Scientist: The target is scytalone dehydratase arp1: MVEKKPNLTLEFHDYLALKKVLFDWADSYDAKDWDRLRSIIAPTLTVDYRQIGLRKWDDMPAEDYMAMISDMDFLGDPTVKTQHLLGESWWEKISDTEVIGHHQLRAAHQVYTDSTLQTVKLKGHGHATNEHYYRKVDGVWKFAGLKPTVRWNEYQFEDVFRAAKPSV

The starting design is an 87-residue minibinder: SRRAELDRRIDRARAVLLASPDSEVAPARNIAQFVPFPDQDDRRELLAGILETMAASGTDDTSGLSEAERAFFEKLDRLVNIAMSLM

Folding the sequences together gives this model.
Amino acid sequence: MVEKKPNLTLEFHDYLALKKVLFDWADSYDAKDWDRLRSIIAPTLTVDYRQIGLRKWDDMPAEDYMAMISDMDFLGDPTVKTQHLLGESWWEKISDTEVIGHHQLRAAHQVYTDSTLQTVKLKGHGHATNEHYYRKVDGVWKFAGLKPTVRWNEYQFEDVFRAAKPSV
Amino acid sequence: SRRAELDRRIDRARAVLLASPDSEVAPARNIAQFVPFPDQDDRRELLAGILETMAASGTDDTSGLSEAERAFFEKLDRLVNIAMSLM
Repeated sequence: MVEKKPNLTLEFHDYLALKKVLFDWADSYDAKDWDRLRSIIAPTLTVDYRQIGLRKWDDMPAEDYMAMISDMDFLGDPTVKTQHLLGESWWEKISDTEVIGHHQLRAAHQVYTDSTLQTVKLKGHGHATNEHYYRKVDGVWKFAGLKPTVRWNEYQFEDVFRAAKPSV
Repeated sequence: SRRAELDRRIDRARAVLLASPDSEVAPARNIAQFVPFPDQDDRRELLAGILETMAASGTDDTSGLSEAERAFFEKLDRLVNIAMSLM
């Protein structure tokens, strides 16, 4: 008697589609292209910041995710330029409709004094391995959340999105 | 109980901050949004004080915080910034 395991090998066409979703996720952030980002987002997301001591959302609505990401106090700030540089990845097929991507990520940030982008105010970079959750929705692979694991940060990374300057 | 009272204080302040559209309270609003209730009651008390002070002032000015509260606020703000930067 032979017990059959599900096929957990990722087909090449799915791999190519998933790589495009990953690129669009990173490049949409960097270009502040919120329409493109929304187009690749599943209806709900699992967003898990527990590795760094914050909370998890099990089923964050896509519109809540978009509002957080595009906020003028975050990536919507036109004085902050970024590059979410993608490194090596491995892809863990969970089912025919669910994949976890394991991605090396360096998120570079340069903050300018104003939106003319002429004078650098500060810079800081984050280094992480991200788990990205992907779900096939109506036959199309979508980004369905993430779980960052921070490795280390450099320069003034902690100051990039501070809304106020502390009195220290 | 002390924990139950601290949790009610945190919930009330969080509700005020999460409802506010004011960008000047954004650090406190982000802390209210992202940070879970701390396991330790001493840290719950620090969080309650931070959120209440920021909700009442309507600004991100830390001069109303105790030294311990300010140190904890800066730590939480840094952790939230890391999370937001890696989204």

Where do they meet?

Colleague: The binder's helix 4 ends in a largely hydrophobic pocket lined by target Tyr49, Tyr65, Phe74, Val150 and Phe157. Its helix 2 lies across target Leu54, Trp57 and Met68, beside a charged patch that includes Asp71, Asp73 and Arg162. All the structures and binding effects we discuss are computed, not measured.

Scientist: What happens with R14L and V80A? Binder Arg14 has no steady partner, while Val80 rests against target Leu54.

Colleague: That variant is predicted to bind worse, so the start remains the working design. Binder Ala80 hardly reaches target Leu54, and binder Asn81 loses a hydrogen bond to target Phe161. Reduced hydrophobic contact may be responsible, though neither change is isolated.

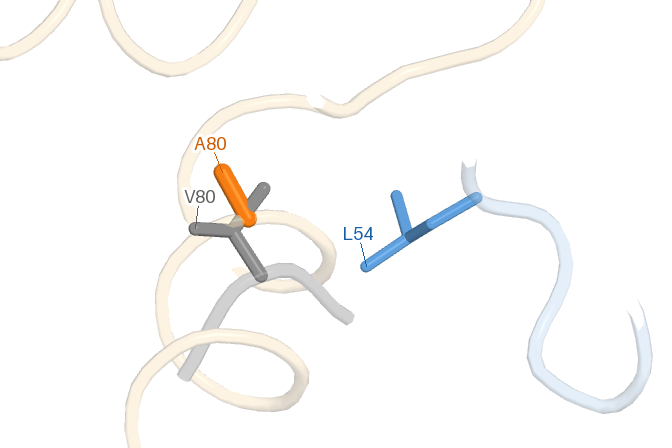
V80A beside target Leu54, with the old side chain gray, the new one orange and target residues blue. These views use one predicted model apiece and draw its polar contacts as dashes; only those that persist from model to model count as bonds in the text.

Scientist: And N30H with L79R? Binder Asn30 makes no lasting contact, and Leu79 only grazes target Ile52 and Leu54.

Colleague: The pair is predicted to bind better and is kept. Binder His30 hydrogen-bonds to target Asp71 and touches Asp73, while binder Arg79 lies against target Ile52 and Leu54. Histidine plausibly suits the acidic patch as a donor, and arginine's long stem can cover nonpolar surface. Either could contribute.

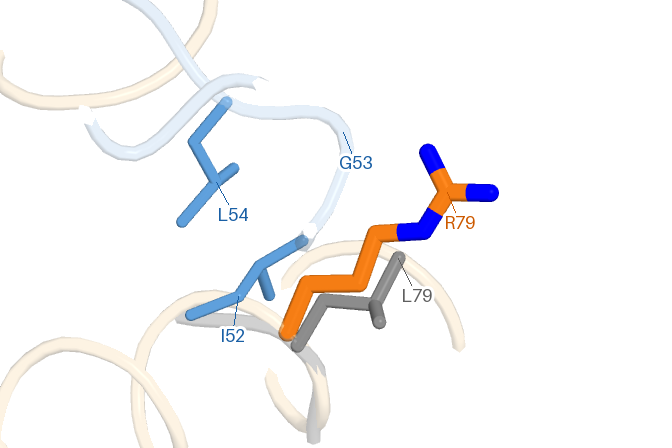
L79R with target Ile52, Gly53 and Leu54.

Scientist: Binder Pro27 now sits against target Arg162. What does P27I do?

Colleague: It is predicted to bind worse, so proline stays. Binder Ile27 touches target Lys165 instead, and binder Ser23 loses its hydrogen bond to target Asp73. Removing the rigid ring may shift the start of helix 2.

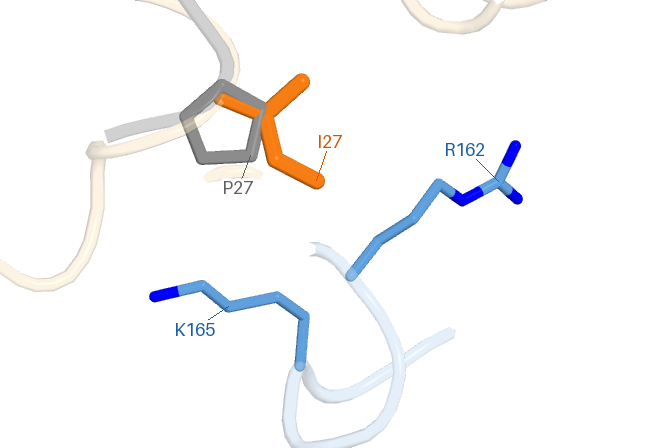
P27I with target Arg162 and Lys165.

Scientist: Suppose P27I comes with Q33F and Q40R. Binder Gln33 touches target Met68 and makes a backbone hydrogen bond to Arg55; binder Gln40 has no steady contact.

Colleague: Together they are predicted to bind better, and all three enter the working design. Binder Phe33 spreads over target Trp57, Met60 and Met68, binder Ile27 meets target Arg162, and binder Arg40 finds no partner. An aromatic ring on that hydrophobic surface is a plausible reason, since P27I alone is unfavorable, but Q33F is not isolated.

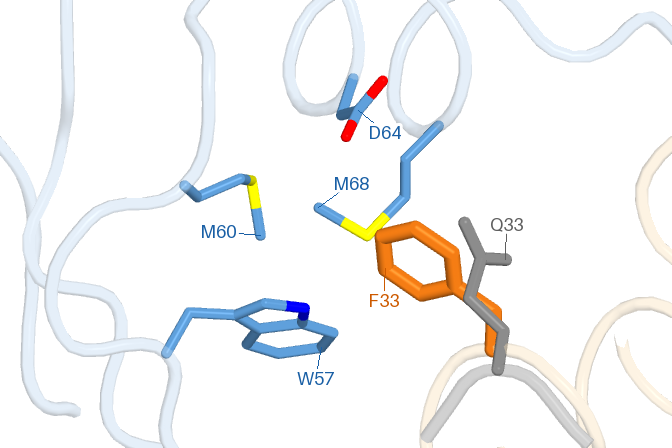
Q33F with target Trp57, Met60, Asp64 and Met68.

Scientist: What about H30R and F33L? Binder His30 hydrogen-bonds to target Asp71 and Arg162, and binder Phe33 covers the surface you just described.

Colleague: This variant is predicted to bind far worse and is dropped. Binder Arg30 only brushes target Asp73 and Phe74, and binder Ser23, Ala26 and Ile27 lose contacts with the charged patch. Binder Leu33 keeps target Trp57 and Met68 but not Met60. The disrupted polar network may matter, although the smaller side chain at 33 could share the blame.

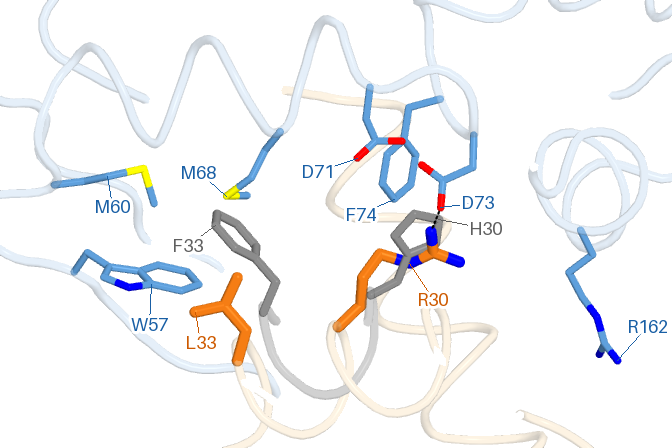
F33L and H30R with target Trp57, Met60, Met68, Asp71, Asp73, Phe74 and Arg162.

Scientist: Binder Ala4, in helix 1, has no steady target contact. How does A4E fare?

Colleague: It is predicted to bind better and carries forward. Binder Glu4 has no steady partner either, so the contacts don't explain the gain.

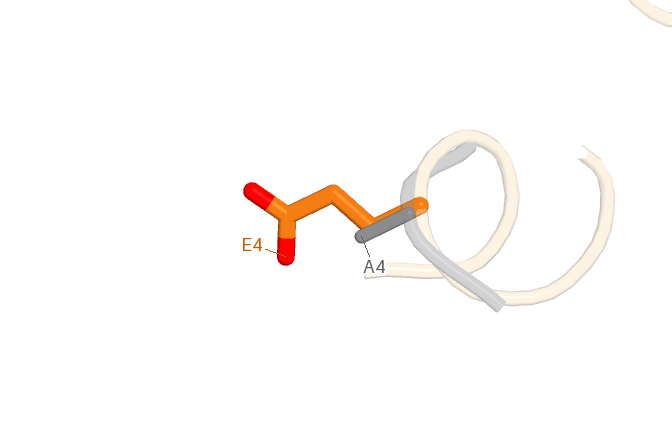
A4E, with no target residue close enough to draw.

Scientist: And D61S, at a binder loop aspartate that also lacks a steady partner?

Colleague: That one is predicted to bind far worse, so aspartate stays. Binder Ser61 makes no lasting contact, yet binder Arg29 loses its salt bridges to target Asp71 and Asp73, and binder Ser23 its hydrogen bond to target Asp73. The effect seems indirect, perhaps through the loop's support of helix 2.

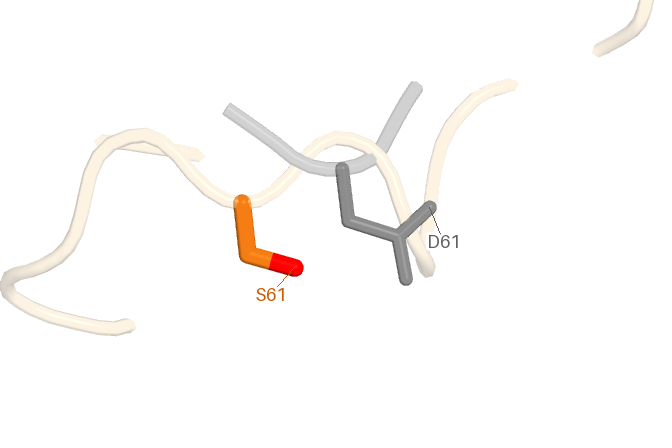
D61S, with no target residue within drawing range.

Scientist: Consider F34Y and R79F. Binder Phe34 nestles against target Tyr49, Leu54 and Met68 and pairs backbones with Arg55. Binder Arg79 touches target Leu54.

Colleague: The combination is predicted to bind worse and is set aside. Binder Tyr34 keeps those contacts and adds target Trp57, but binder Phe79 has no steady partner, and binder His30 loses its bond to target Arg162. Either the added hydroxyl or the missing arginine could be the cost.

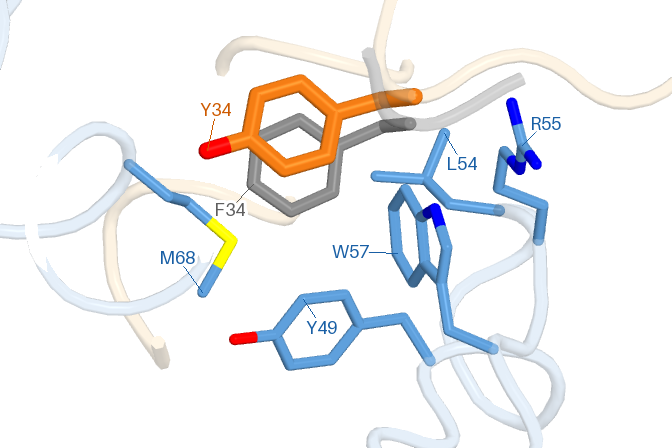
F34Y with target Tyr49, Leu54, Arg55, Trp57 and Met68.

Scientist: What of E5R, D11E and F37P? None of those binder residues, in helix 1 and a loop, holds a target contact.

Colleague: With them the design is predicted to bind worse, so none is kept. The replacements make no steady contacts either. Binder Leu86 slips off target His127, but the cause is unclear.

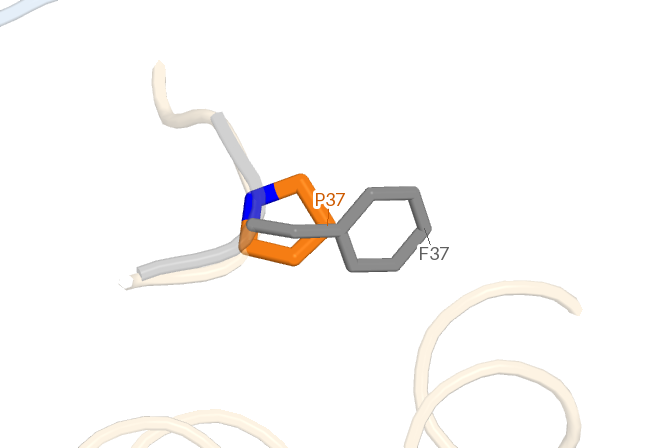
F37P, with no target residue near enough to show.

Scientist: How about I82Y with M87N? Binder Ile82 touches target Ile52, Val150 and Phe157. Binder Met87 sits among target Tyr49, Tyr65, Met68, Ile69 and Phe74, its backbone hydrogen-bonded to Tyr29.

Colleague: The variant is predicted to bind worse, and the working design stands. Binder Tyr82 adds a hydrogen bond to target Asn153, while binder Asn87 leaves methionine's partners and bonds to target His84 and His109. New polar bonds probably fail to repay the lost hydrophobic burial, though tyrosine's bulk may also count.

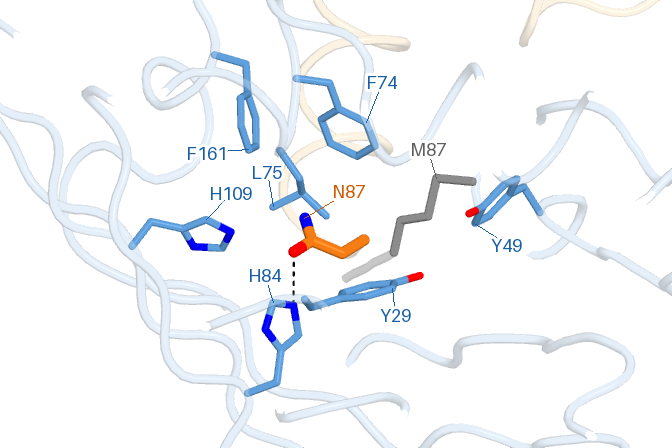
M87N with target Tyr29, Tyr49, Phe74, Leu75, His84, His109 and Phe161.

Scientist: And E24R with F33Y? Binder Glu24 makes a backbone hydrogen bond to target Lys165, and binder Phe33 covers target Trp57, Met60 and Met68.

Colleague: Predicted binding is about the same, and neither is adopted. Binder Arg24 only skims target Lys165. Binder Tyr33 loses target Met60, retains Trp57 and Met68, and gains a backbone hydrogen bond to Arg55. Either aromatic ring seems acceptable there.

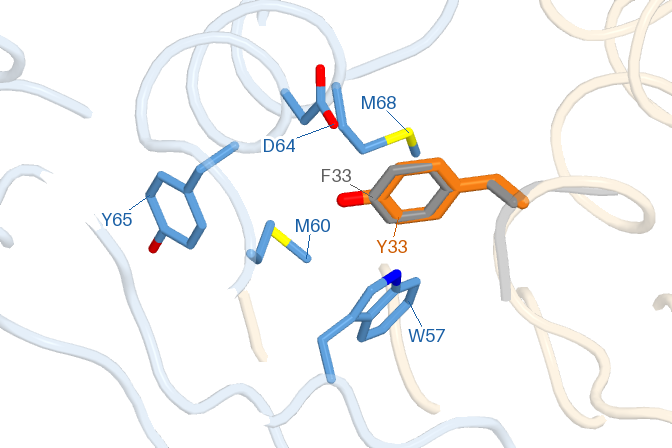
F33Y with target Trp57, Met60, Asp64, Tyr65 and Met68.

Scientist: Binder Arg43, in helix 3, has no lasting target contact. What follows from R43E?

Colleague: It is predicted to bind about equally well, so arginine remains. Glutamate also finds no partner, which may be why the charge reversal is tolerated.

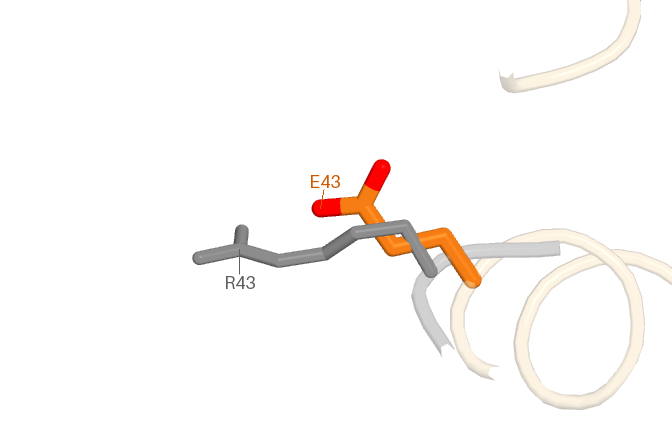
R43E, with no target residue close enough to appear.

Scientist: Take E24W, R78Y and M87F. Binder Glu24 bonds to target Lys165, binder Arg78 leans on target Glu158, and binder Met87 occupies the pocket.

Colleague: This set is predicted to bind worse and is not retained. Binder Phe87 keeps methionine's partners and Tyr78 adds target Phe157, but binder Trp24 has no steady contact, and His30 loses its bond to target Asp71. The larger rings may shift the binder's seating; no single change can be blamed.

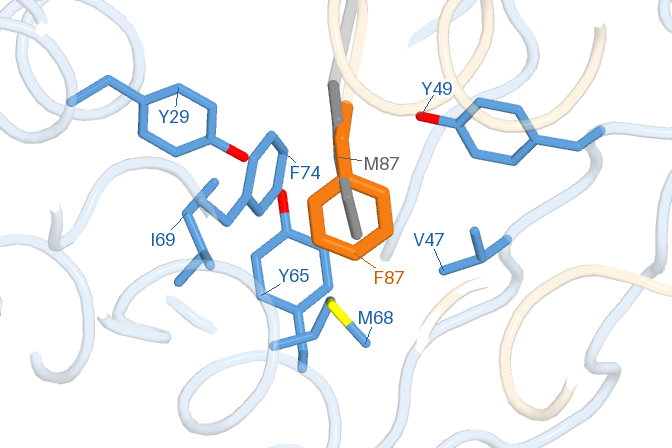
M87F with target Tyr29, Val47, Tyr49, Tyr65, Met68, Ile69 and Phe74.

Scientist: What about E5R, V25L and E67D? Binder Val25 just grazes target Lys165, and neither glutamate has a steady partner.

Colleague: Predicted binding is essentially unchanged, and the working design stays. Binder Leu25 still only grazes target Lys165, and the other two remain unengaged. Binder Phe33 loses target Met60, suggesting that contact is dispensable.

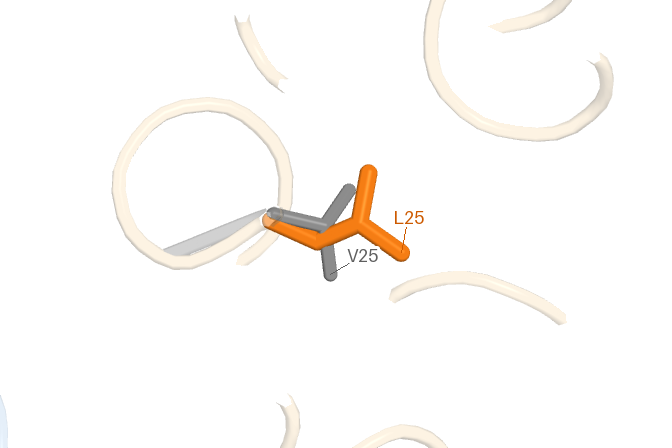
V25L, with no target residue near enough to draw.

Scientist: And A26D, E74D and L86F? Binder Ala26 touches target Asp73, binder Glu74 has no steady contact, and binder Leu86 fits against target Gly126, His127, Ala128 and Val150.

Colleague: The variant is predicted to bind far worse and is discarded. Its placement on the target is too uncertain to describe new contacts. Aspartate beside target Asp73 might be repelled, and phenylalanine might crowd the pocket, but both are conjectures.

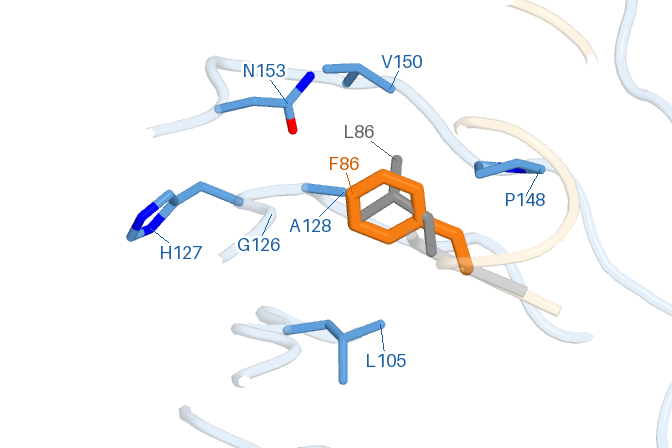
L86F with target Leu105, Gly126, His127, Ala128, Pro148, Val150 and Asn153.

Scientist: Which design comes out best overall?

Colleague: The one carrying A4E, P27I, N30H, Q33F, Q40R and L79R. It is predicted to bind far better than the start, with a confidently modelled interface.

Its sequence is: SRREELDRRIDRARAVLLASPDSEVAIARHIAFFVPFPDRDDRRELLAGILETMAASGTDDTSGLSEAERAFFEKLDRRVNIAMSLM

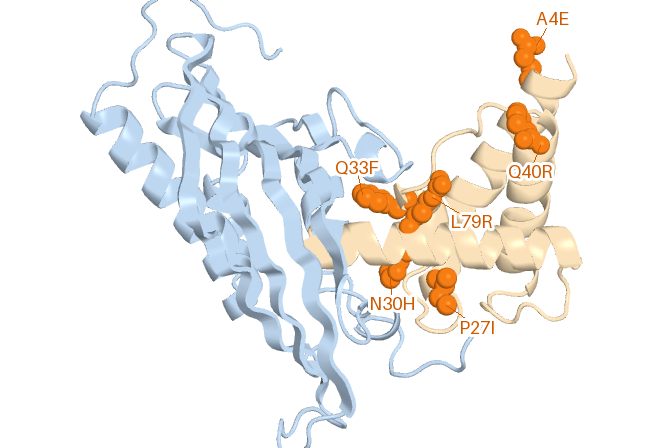
The final complex, with the target pale blue, the binder pale orange and side chains that differ from the start as orange spheres.

Scientist: So what does this target want from a binder?

Colleague: The predictions favor nonpolar side chains in the pocket, supplied by binder Ile82, Met84, Leu86 and Met87. They favor aromatic rings at binder 33 and 34 over target Trp57, Met68 and Leu54, with binder Arg79 alongside. At the charged patch, the favored design sets binder Ser23, Arg29 and His30 against the target's Asp71 and Asp73 region, while binder Asp60 and Asp77 pair with target Lys165 and Arg162, respectively.

They argue against a polar residue at binder 87, bulkier rings at 82, 86 or 87, arginine at 30 and an acid at 26, though each warning comes from combined changes. They also favor keeping binder Glu4 and Asp61, even though neither steadily touches the target.